Student: The target is a DUF7660 domain-containing protein from Paenibacillaceae, possibly just one domain of it: MNIYEELAEVDGRDGFIEFVHRLTKDLEENGEEWANVTLKDYLLGIASWVEDGVHERDEQNGRMPGASVPRRADVEWERLAFLLFAAGRYE

The starting design is a 66-residue minibinder: SQEINLLRQLIAGFEELKNYYRRIIAQEPGTLRAFRAEDAFDMIDQLQDALKEVLEDAEAKEAAAQ

Modelled complex:
């Protein structure tokens, strides 16, 4: 199963853990497909992705910036897995 | 192991990101920038906690293999 298919099938805590193990192996085996391979670049990718997502959420919540959006109460393991995957490729 | 080393470095890097956002929140309270920093901090904190779960699993597996 390729890593894109594995990402799509992440389910719950245990699925997330297994996916991260797969992701570190992917860096080792297919690192040339990654844009951000150093710790610094990867962290910058994470920060950029997170900040862009926060900004987009503000715009989606309406034409009045600052409107409150209810925070989800549970961990969304699939979203966290996607973030980790995307951070290696996001420029 | 290499994976454990990478996870530890990444978790430490996330702590530094949290410190960056924490400073914005403290220095510019009530601003749009501070509100966005709070949301970013919360996301990084959730991700860091999730990575700690992966690290514990990896450490347990390495210990069991000894």
């Amino acid at each position: 199963m390729n890593i894109y298919e594995e990402l799509a099938e992440v389910d719950g805590r245990d699925g997330f853990i297994e996916f991260v193990h797969r992701l570190t192996k992917d860096l080792e085996e297919n690192g040339e497909e990654w844009a951000n391979v150093t710790l610094k670049d990867y962290l910058l990718g994470i920060a950029s992705w997170v900040e862009d997502g926060v900004h987009e959420r503000d715009e989606q919540n309406g034409r009045m910036p600052g409107a409150s959006v209810p925070r989800r109460a549970d961990v969304e393991w699939e979203r966290l897995a996607f973030l980790l995957f995307a951070a290696g490729r996001y420029e | 192991s290499q994976e454990i080393n990478l996870l530890r470095q990444l978790i430490a890097g996330f702590e530094e990101l949290k410190n960056y956002y924490r400073r914005i929140i403290a220095q510019e309270p009530g601003t749009l920038r501070a509100f966005r920093a709070e949301d970013a901090f919360d996301m990084i904190d959730q991700l860091q906690d999730a990575l700690k779960e992966v690290l514990e699993d990896a450490e347990a597996k390495e210990a069991a293999a000894q």

Where do they meet?

Tutor: Two binder helices lie against a mostly helical site. Its hydrophobic stretch includes the target's F16, V20, L43, I46, V50, L80, L83 and L84, with charged residues such as R13, E51 and D58 nearby. All structures here are computed, so every effect on binding is a prediction rather than a measurement.

Student: Is binding diminished in the variant with M to K at position 43 and K to T at position 61?

Tutor: Yes, greatly diminished, by prediction. In the parent, meaning the best design so far, M43 rests against the target's V50 and L83, while K61 forms a salt bridge with target E18. The variant cannot be placed reliably. A charge among hydrophobic side chains is a plausible cause, though the substitutions are not separated.

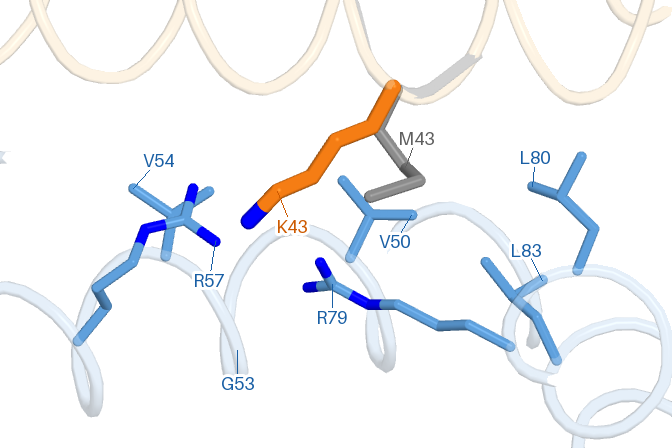
M to K at position 43, overlaid on the parent's pose near target V50 and L83, with the old side chain gray, the new one orange and target residues blue. These views use one predicted model apiece and draw its polar contacts as dashes; the text follows the consensus of the predictions, so the two can differ.

Student: Following L to W at position 17, Q to E at position 46 and V to Y at position 54, how does the binder compare with the parent?

Tutor: It is predicted to bind far worse. The parent's V54 nestles among target F16, I17 and V20, while its L17 and Q46 only graze the target. No dependable complex emerges; perhaps the large rings lack room.

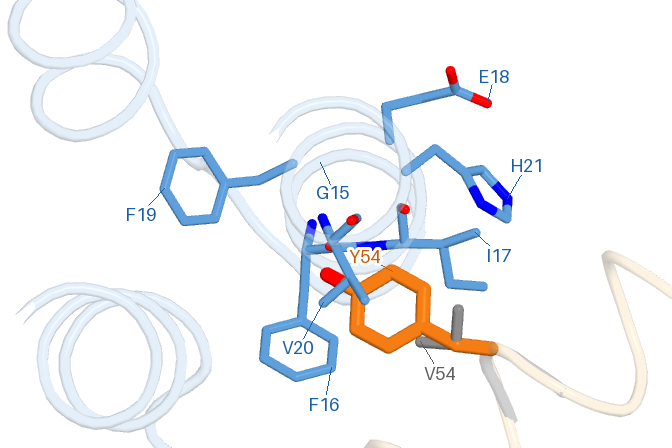
V to Y at position 54, overlaid on the parent's pose near target F16, I17 and V20.

Student: Is Y to N at position 21 worth it?

Tutor: Probably not; binding is predicted to fall sharply. Binder Y21 lies against target E51 and hydrogen-bonds to it. Asparagine can hydrogen-bond too, but is probably too short to reach, and the variant's placement is uncertain.

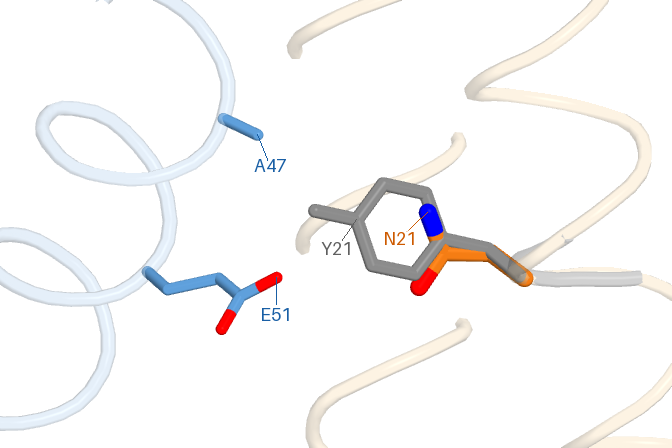
Y to N at position 21, overlaid on the parent's pose near target A47 and E51.

Student: Explain briefly how L to H at position 17, Q to N at position 46 and L to S at position 51 change binding.

Tutor: They severely erode predicted binding, leaving no trustworthy arrangement. The parent's L51 meets target V20 and L84, and its L17 brushes target L43, I46 and A47. Making both leucines polar probably sacrifices hydrophobic contact, though no single substitution can be blamed.

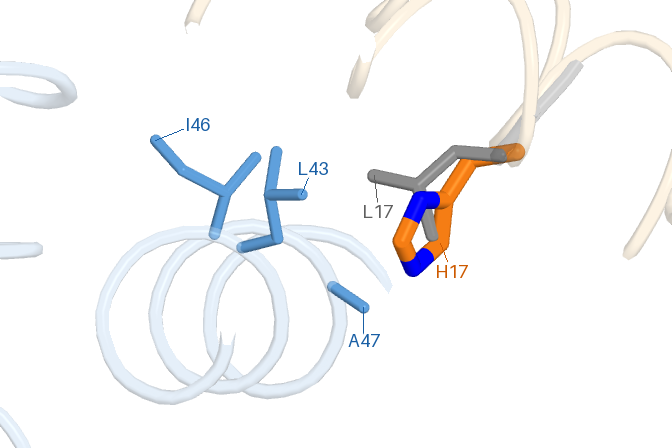
L to H at position 17, overlaid on the parent's pose near target L43, I46 and A47.

Student: Is binding diminished with L to V at position 10?

Tutor: Yes, the computed loss is large. Binder L10 leans on target Y42, whereas valine only skims target L39 and L43. Contacts form elsewhere, but the binder loses its hydrogen bond to target H21 and its salt bridge to E18. Hydrophobicity apparently needs enough reach here.

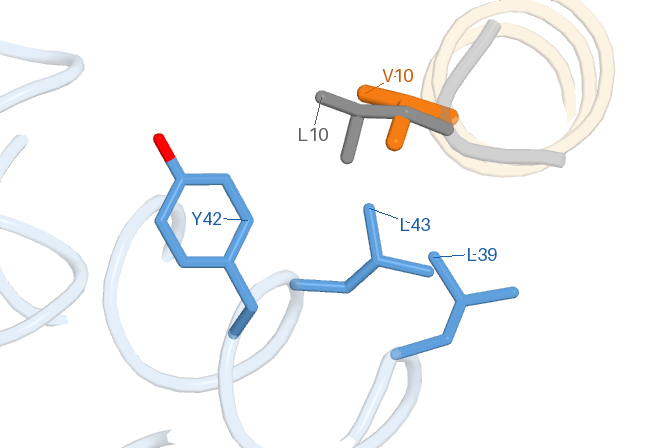
L to V at position 10, near target L39, Y42 and L43.

Student: Following E to M at position 3, F to Q at position 35 and E to L at position 53, how does the binder compare?

Tutor: It is predicted to bind better, and becomes the parent. Binder M3 gives up glutamate's hydrogen bond to target H21 and lies against V20 and H21. Binder Q35 grazes target P65 and G66, where phenylalanine has no steady partner, and L53 keeps contact with target R13 without the salt bridge. Binder D57 also stops sitting near the like-charged target E18, although the D57 hydrogen bond and binder K61's salt bridge go too. This mixed exchange singles out no cause.

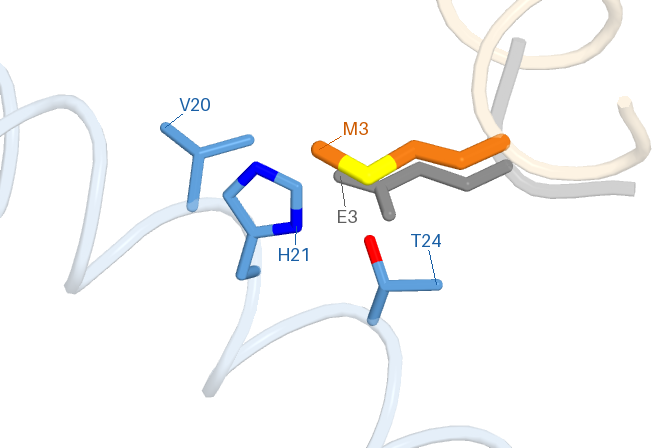
E to M at position 3, near target V20, H21 and T24.

Student: What about M to V at position 3 with D to E at position 39? Worth it?

Tutor: Not for binding; little change is expected, so the parent stays. Binder V3 makes lighter contact than methionine. Binder E39 still meets target V54, but loses the salt bridge to R57 and approaches negative D58. A new contact between binder L51 and target V20 may compensate.

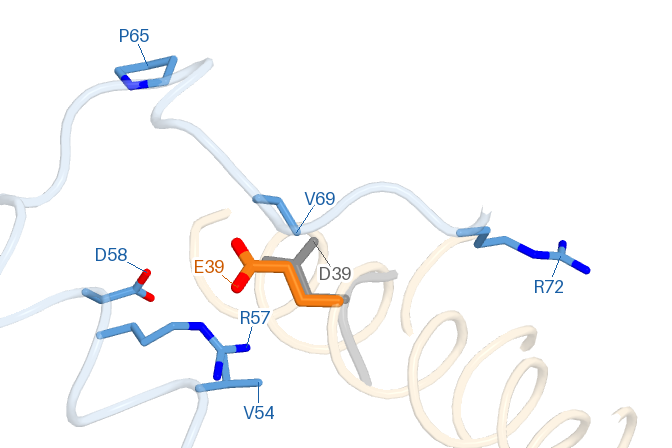
D to E at position 39, near target V54, R57 and D58.

Student: How does L to A at position 47 change binding?

Tutor: It erodes predicted binding badly. Binder L47 sits against target L80, L83 and L84, while alanine scarcely reaches the first two. That probably leaves a hollow in the hydrophobic interface, which a new salt bridge from binder D45 to target R71 does not offset.

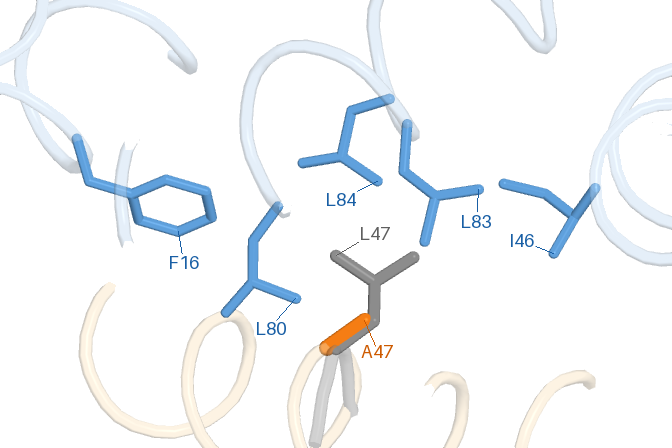
L to A at position 47, near target L80, L83 and L84.

Student: Is binding diminished with M to H at position 3?

Tutor: No, it is modelled as about the same, and the parent is kept. Methionine's contacts with target V20 and H21 give way to contact and a hydrogen bond with T24, and binder D57 regains its hydrogen bond to target H21. This spot seems to accept polar or nonpolar partners.

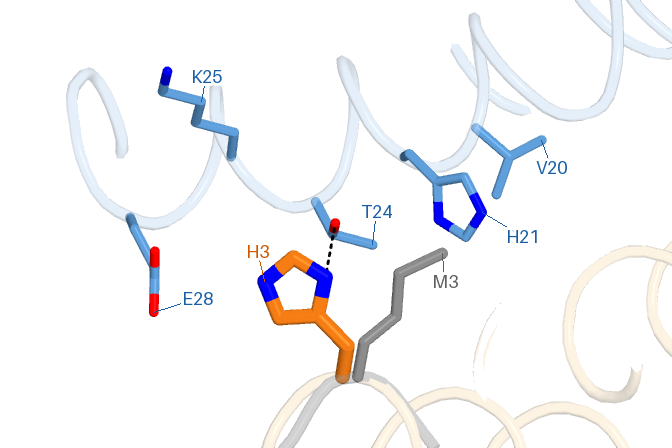
M to H at position 3, near target V20, H21 and T24.

Student: After G to K at position 13 and L to M at position 47, how does the binder compare?

Tutor: Predicted binding is far worse, with no reliable placement. The parent's G13 lies just within reach of target L43, so lysine may crowd it. Methionine may also fit target L80, L83 and L84 less neatly than branched leucine. This step cannot distinguish the two.

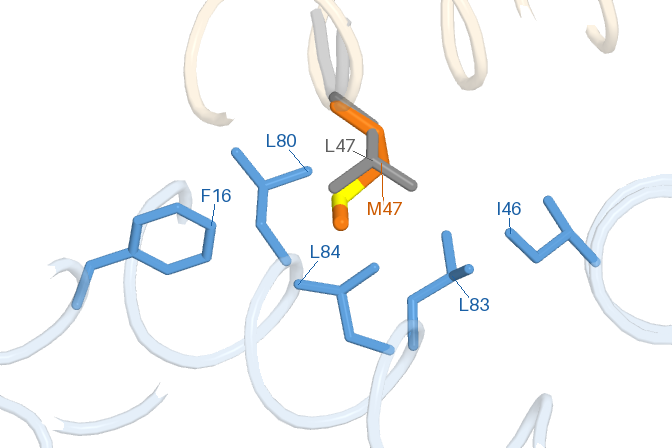
L to M at position 47, overlaid on the parent's pose near target L80, L83 and L84.

Student: Are F to W at position 14, R to N at position 36 and Q to D at position 46 worth making?

Tutor: Probably not; a steep fall in binding is predicted, and the bound geometry is unresolved. The parent's F14 presses against target L43 and I46, where tryptophan may be too bulky. Its R36 lies along target V54 and H55 and pairs with D58, a salt bridge that neutral asparagine cannot make.

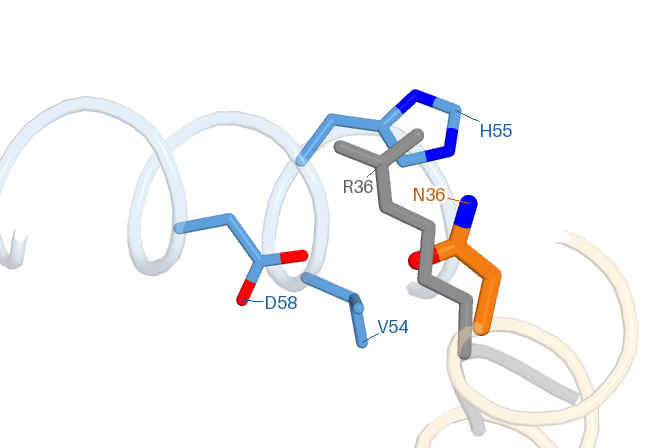
R to N at position 36, overlaid on the parent's pose near target V54, H55 and D58.

Student: Explain how L to D at position 10 changes binding.

Tutor: It greatly erodes computed binding, and no convincing complex forms. The parent's L10 contacts target Y42 and L43. Aspartate is short, like valine, and adds a charge that is probably costly to bury there.

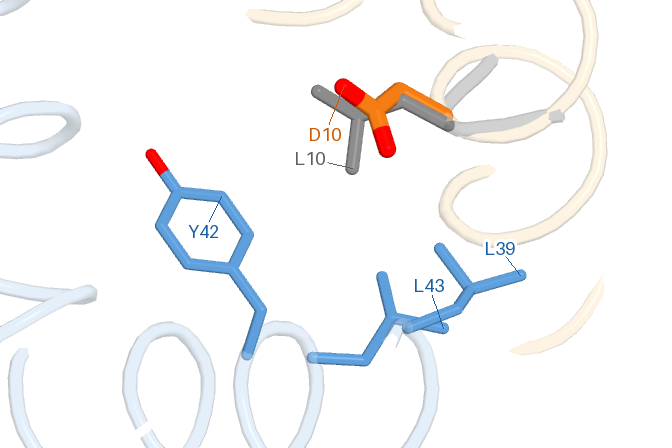
L to D at position 10, overlaid on the parent's pose near target L39, Y42 and L43.

Student: Is binding diminished with M to V at position 3, Q to E at position 35 and Q to A at position 46?

Tutor: No, it is expected to hold level, and the parent stays. Binder V3 makes only light contact, E35 has no steady partner, and A46, like glutamine, merely brushes target L80. New salt bridges from binder D39 and D45 to target R71 and R72, respectively, may balance any loss.

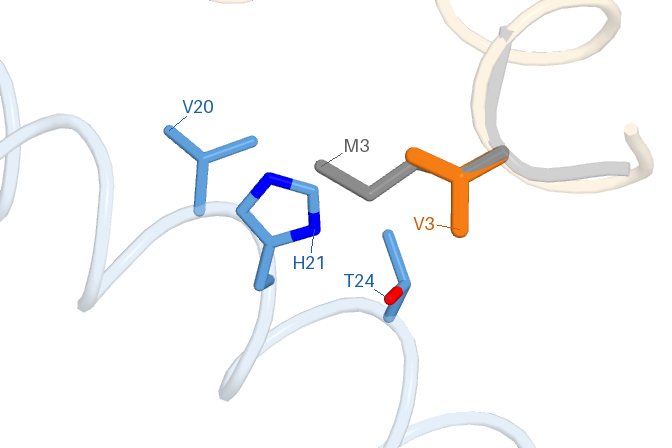
M to V at position 3, near target V20, H21 and T24.

Student: Following A to T at position 40 and L to I at position 53, how does the binder compare?

Tutor: It binds better in the prediction, and both substitutions carry forward. Binder T40 settles against target V50, which alanine hardly reaches, while I53 keeps leucine's contact with target R13. Binder L32 and Q35 also engage target R63. Filling space beside V50 may help, but threonine is not tested alone.

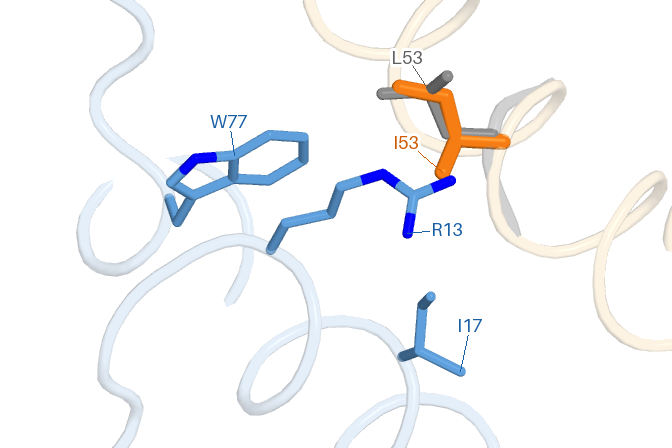
L to I at position 53, near target R13, I17 and W77.

Student: Would I to A at position 53 be worth it?

Tutor: Not for binding; no real change is expected, so isoleucine stays. Alanine only skims target R13 and I17. Binder D42 gains a salt bridge to target R71, while Q35 loses its hydrogen bond to target R63. Close contact with R13 seems dispensable.

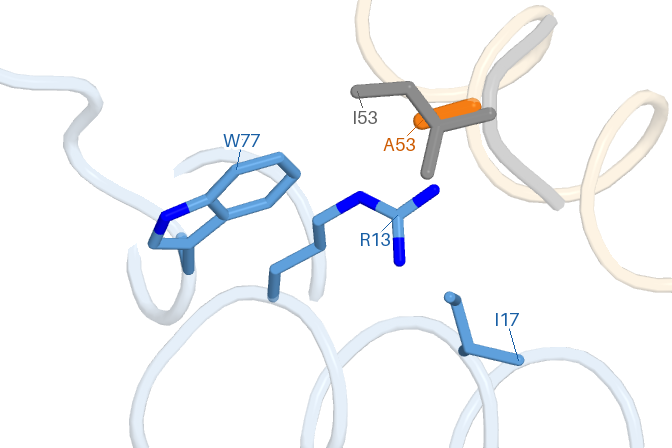
I to A at position 53, near target R13, I17 and W77.

Student: Briefly, how does F to L at position 14 change binding?

Tutor: It boosts predicted binding, giving a new parent. Both side chains meet target L43 and I46, and binder L32 and Q35 lose their contacts with target R63, so the contacts do not explain the gain. The smaller leucine may simply fit more comfortably.

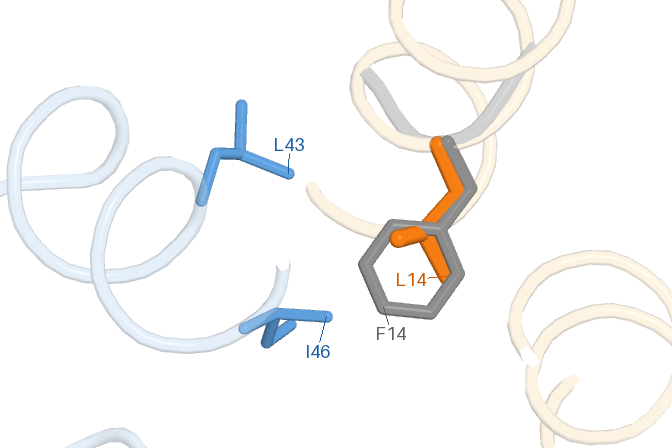
F to L at position 14, near target L43 and I46.

Student: Is binding diminished with R to Y at position 36 and D to W at position 39?

Tutor: No, it is predicted to be comparable, and the parent stands. Salt bridges to target R57, D58 and R63 disappear, but both rings lie against target V54 and D58, and binder Y36 keeps target H55 and hydrogen-bonds to D58. These contacts plausibly replace the charge pairs.

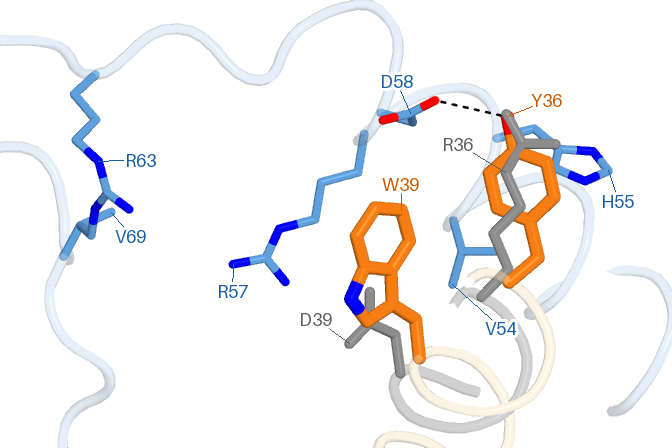
R to Y at position 36 and D to W at position 39, near target V54, H55, R57 and D58.

Student: Following Q to S at position 35 and I to E at position 53, how does the binder compare?

Tutor: Modelled binding is comparable, so neither is kept. The parent's Q35 hydrogen-bonds to the backbone of target G66 and A67; serine keeps the A67 bond and adds one to R63. Binder E53 trades isoleucine's packing against target R13 for a salt bridge, apparently an even exchange.

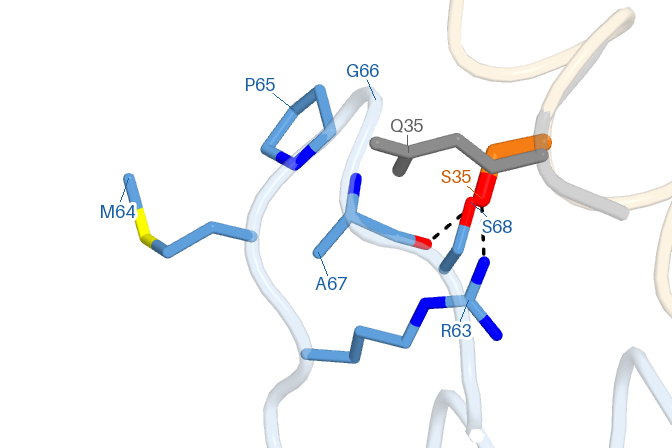
Q to S at position 35, near target R63, G66 and A67.

Student: Which design is best overall?

Tutor: The current parent, carrying M3, L14, Q35, T40 and I53, is predicted to bind far better than the start, with a confidently modelled interface: SQMINLLRQLIAGLEELKNYYRRIIAQEPGTLRAQRAEDTFDMIDQLQDALKIVLEDAEAKEAAAQ

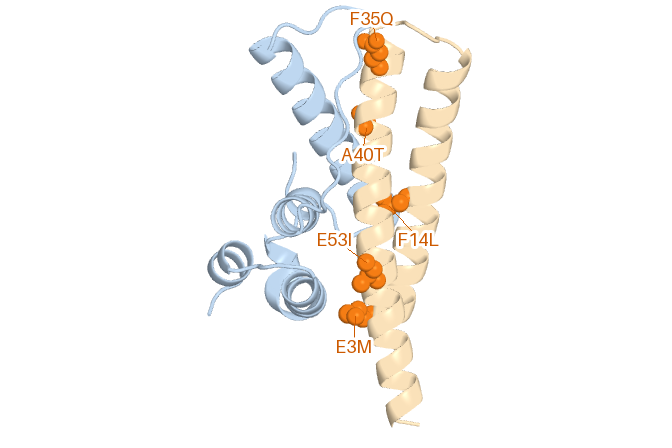
The final complex, with the target pale blue, the binder pale orange and side chains that differ from the start as orange spheres.

Student: What does this target want from a binder?

Tutor: The predictions favor well-sized hydrophobic side chains on both helices. Single substitutions support binder L10 against target Y42, L14 against target L43 and I46, and L47 against target L80, L83 and L84, along with Y21 hydrogen-bonding to target E51. Combined substitutions suggest, less firmly, keeping binder M43, L51 and V54, with T40 beside target V50.

Binder positions 3, 35 and 53 accept varied chemistry, and 36 and 39 can be served by charged residues or, together, by aromatics. The predictions argue against shortening binder L10, Y21 or L47, and probably against putting charges, polar groups or oversized rings into the hydrophobic center.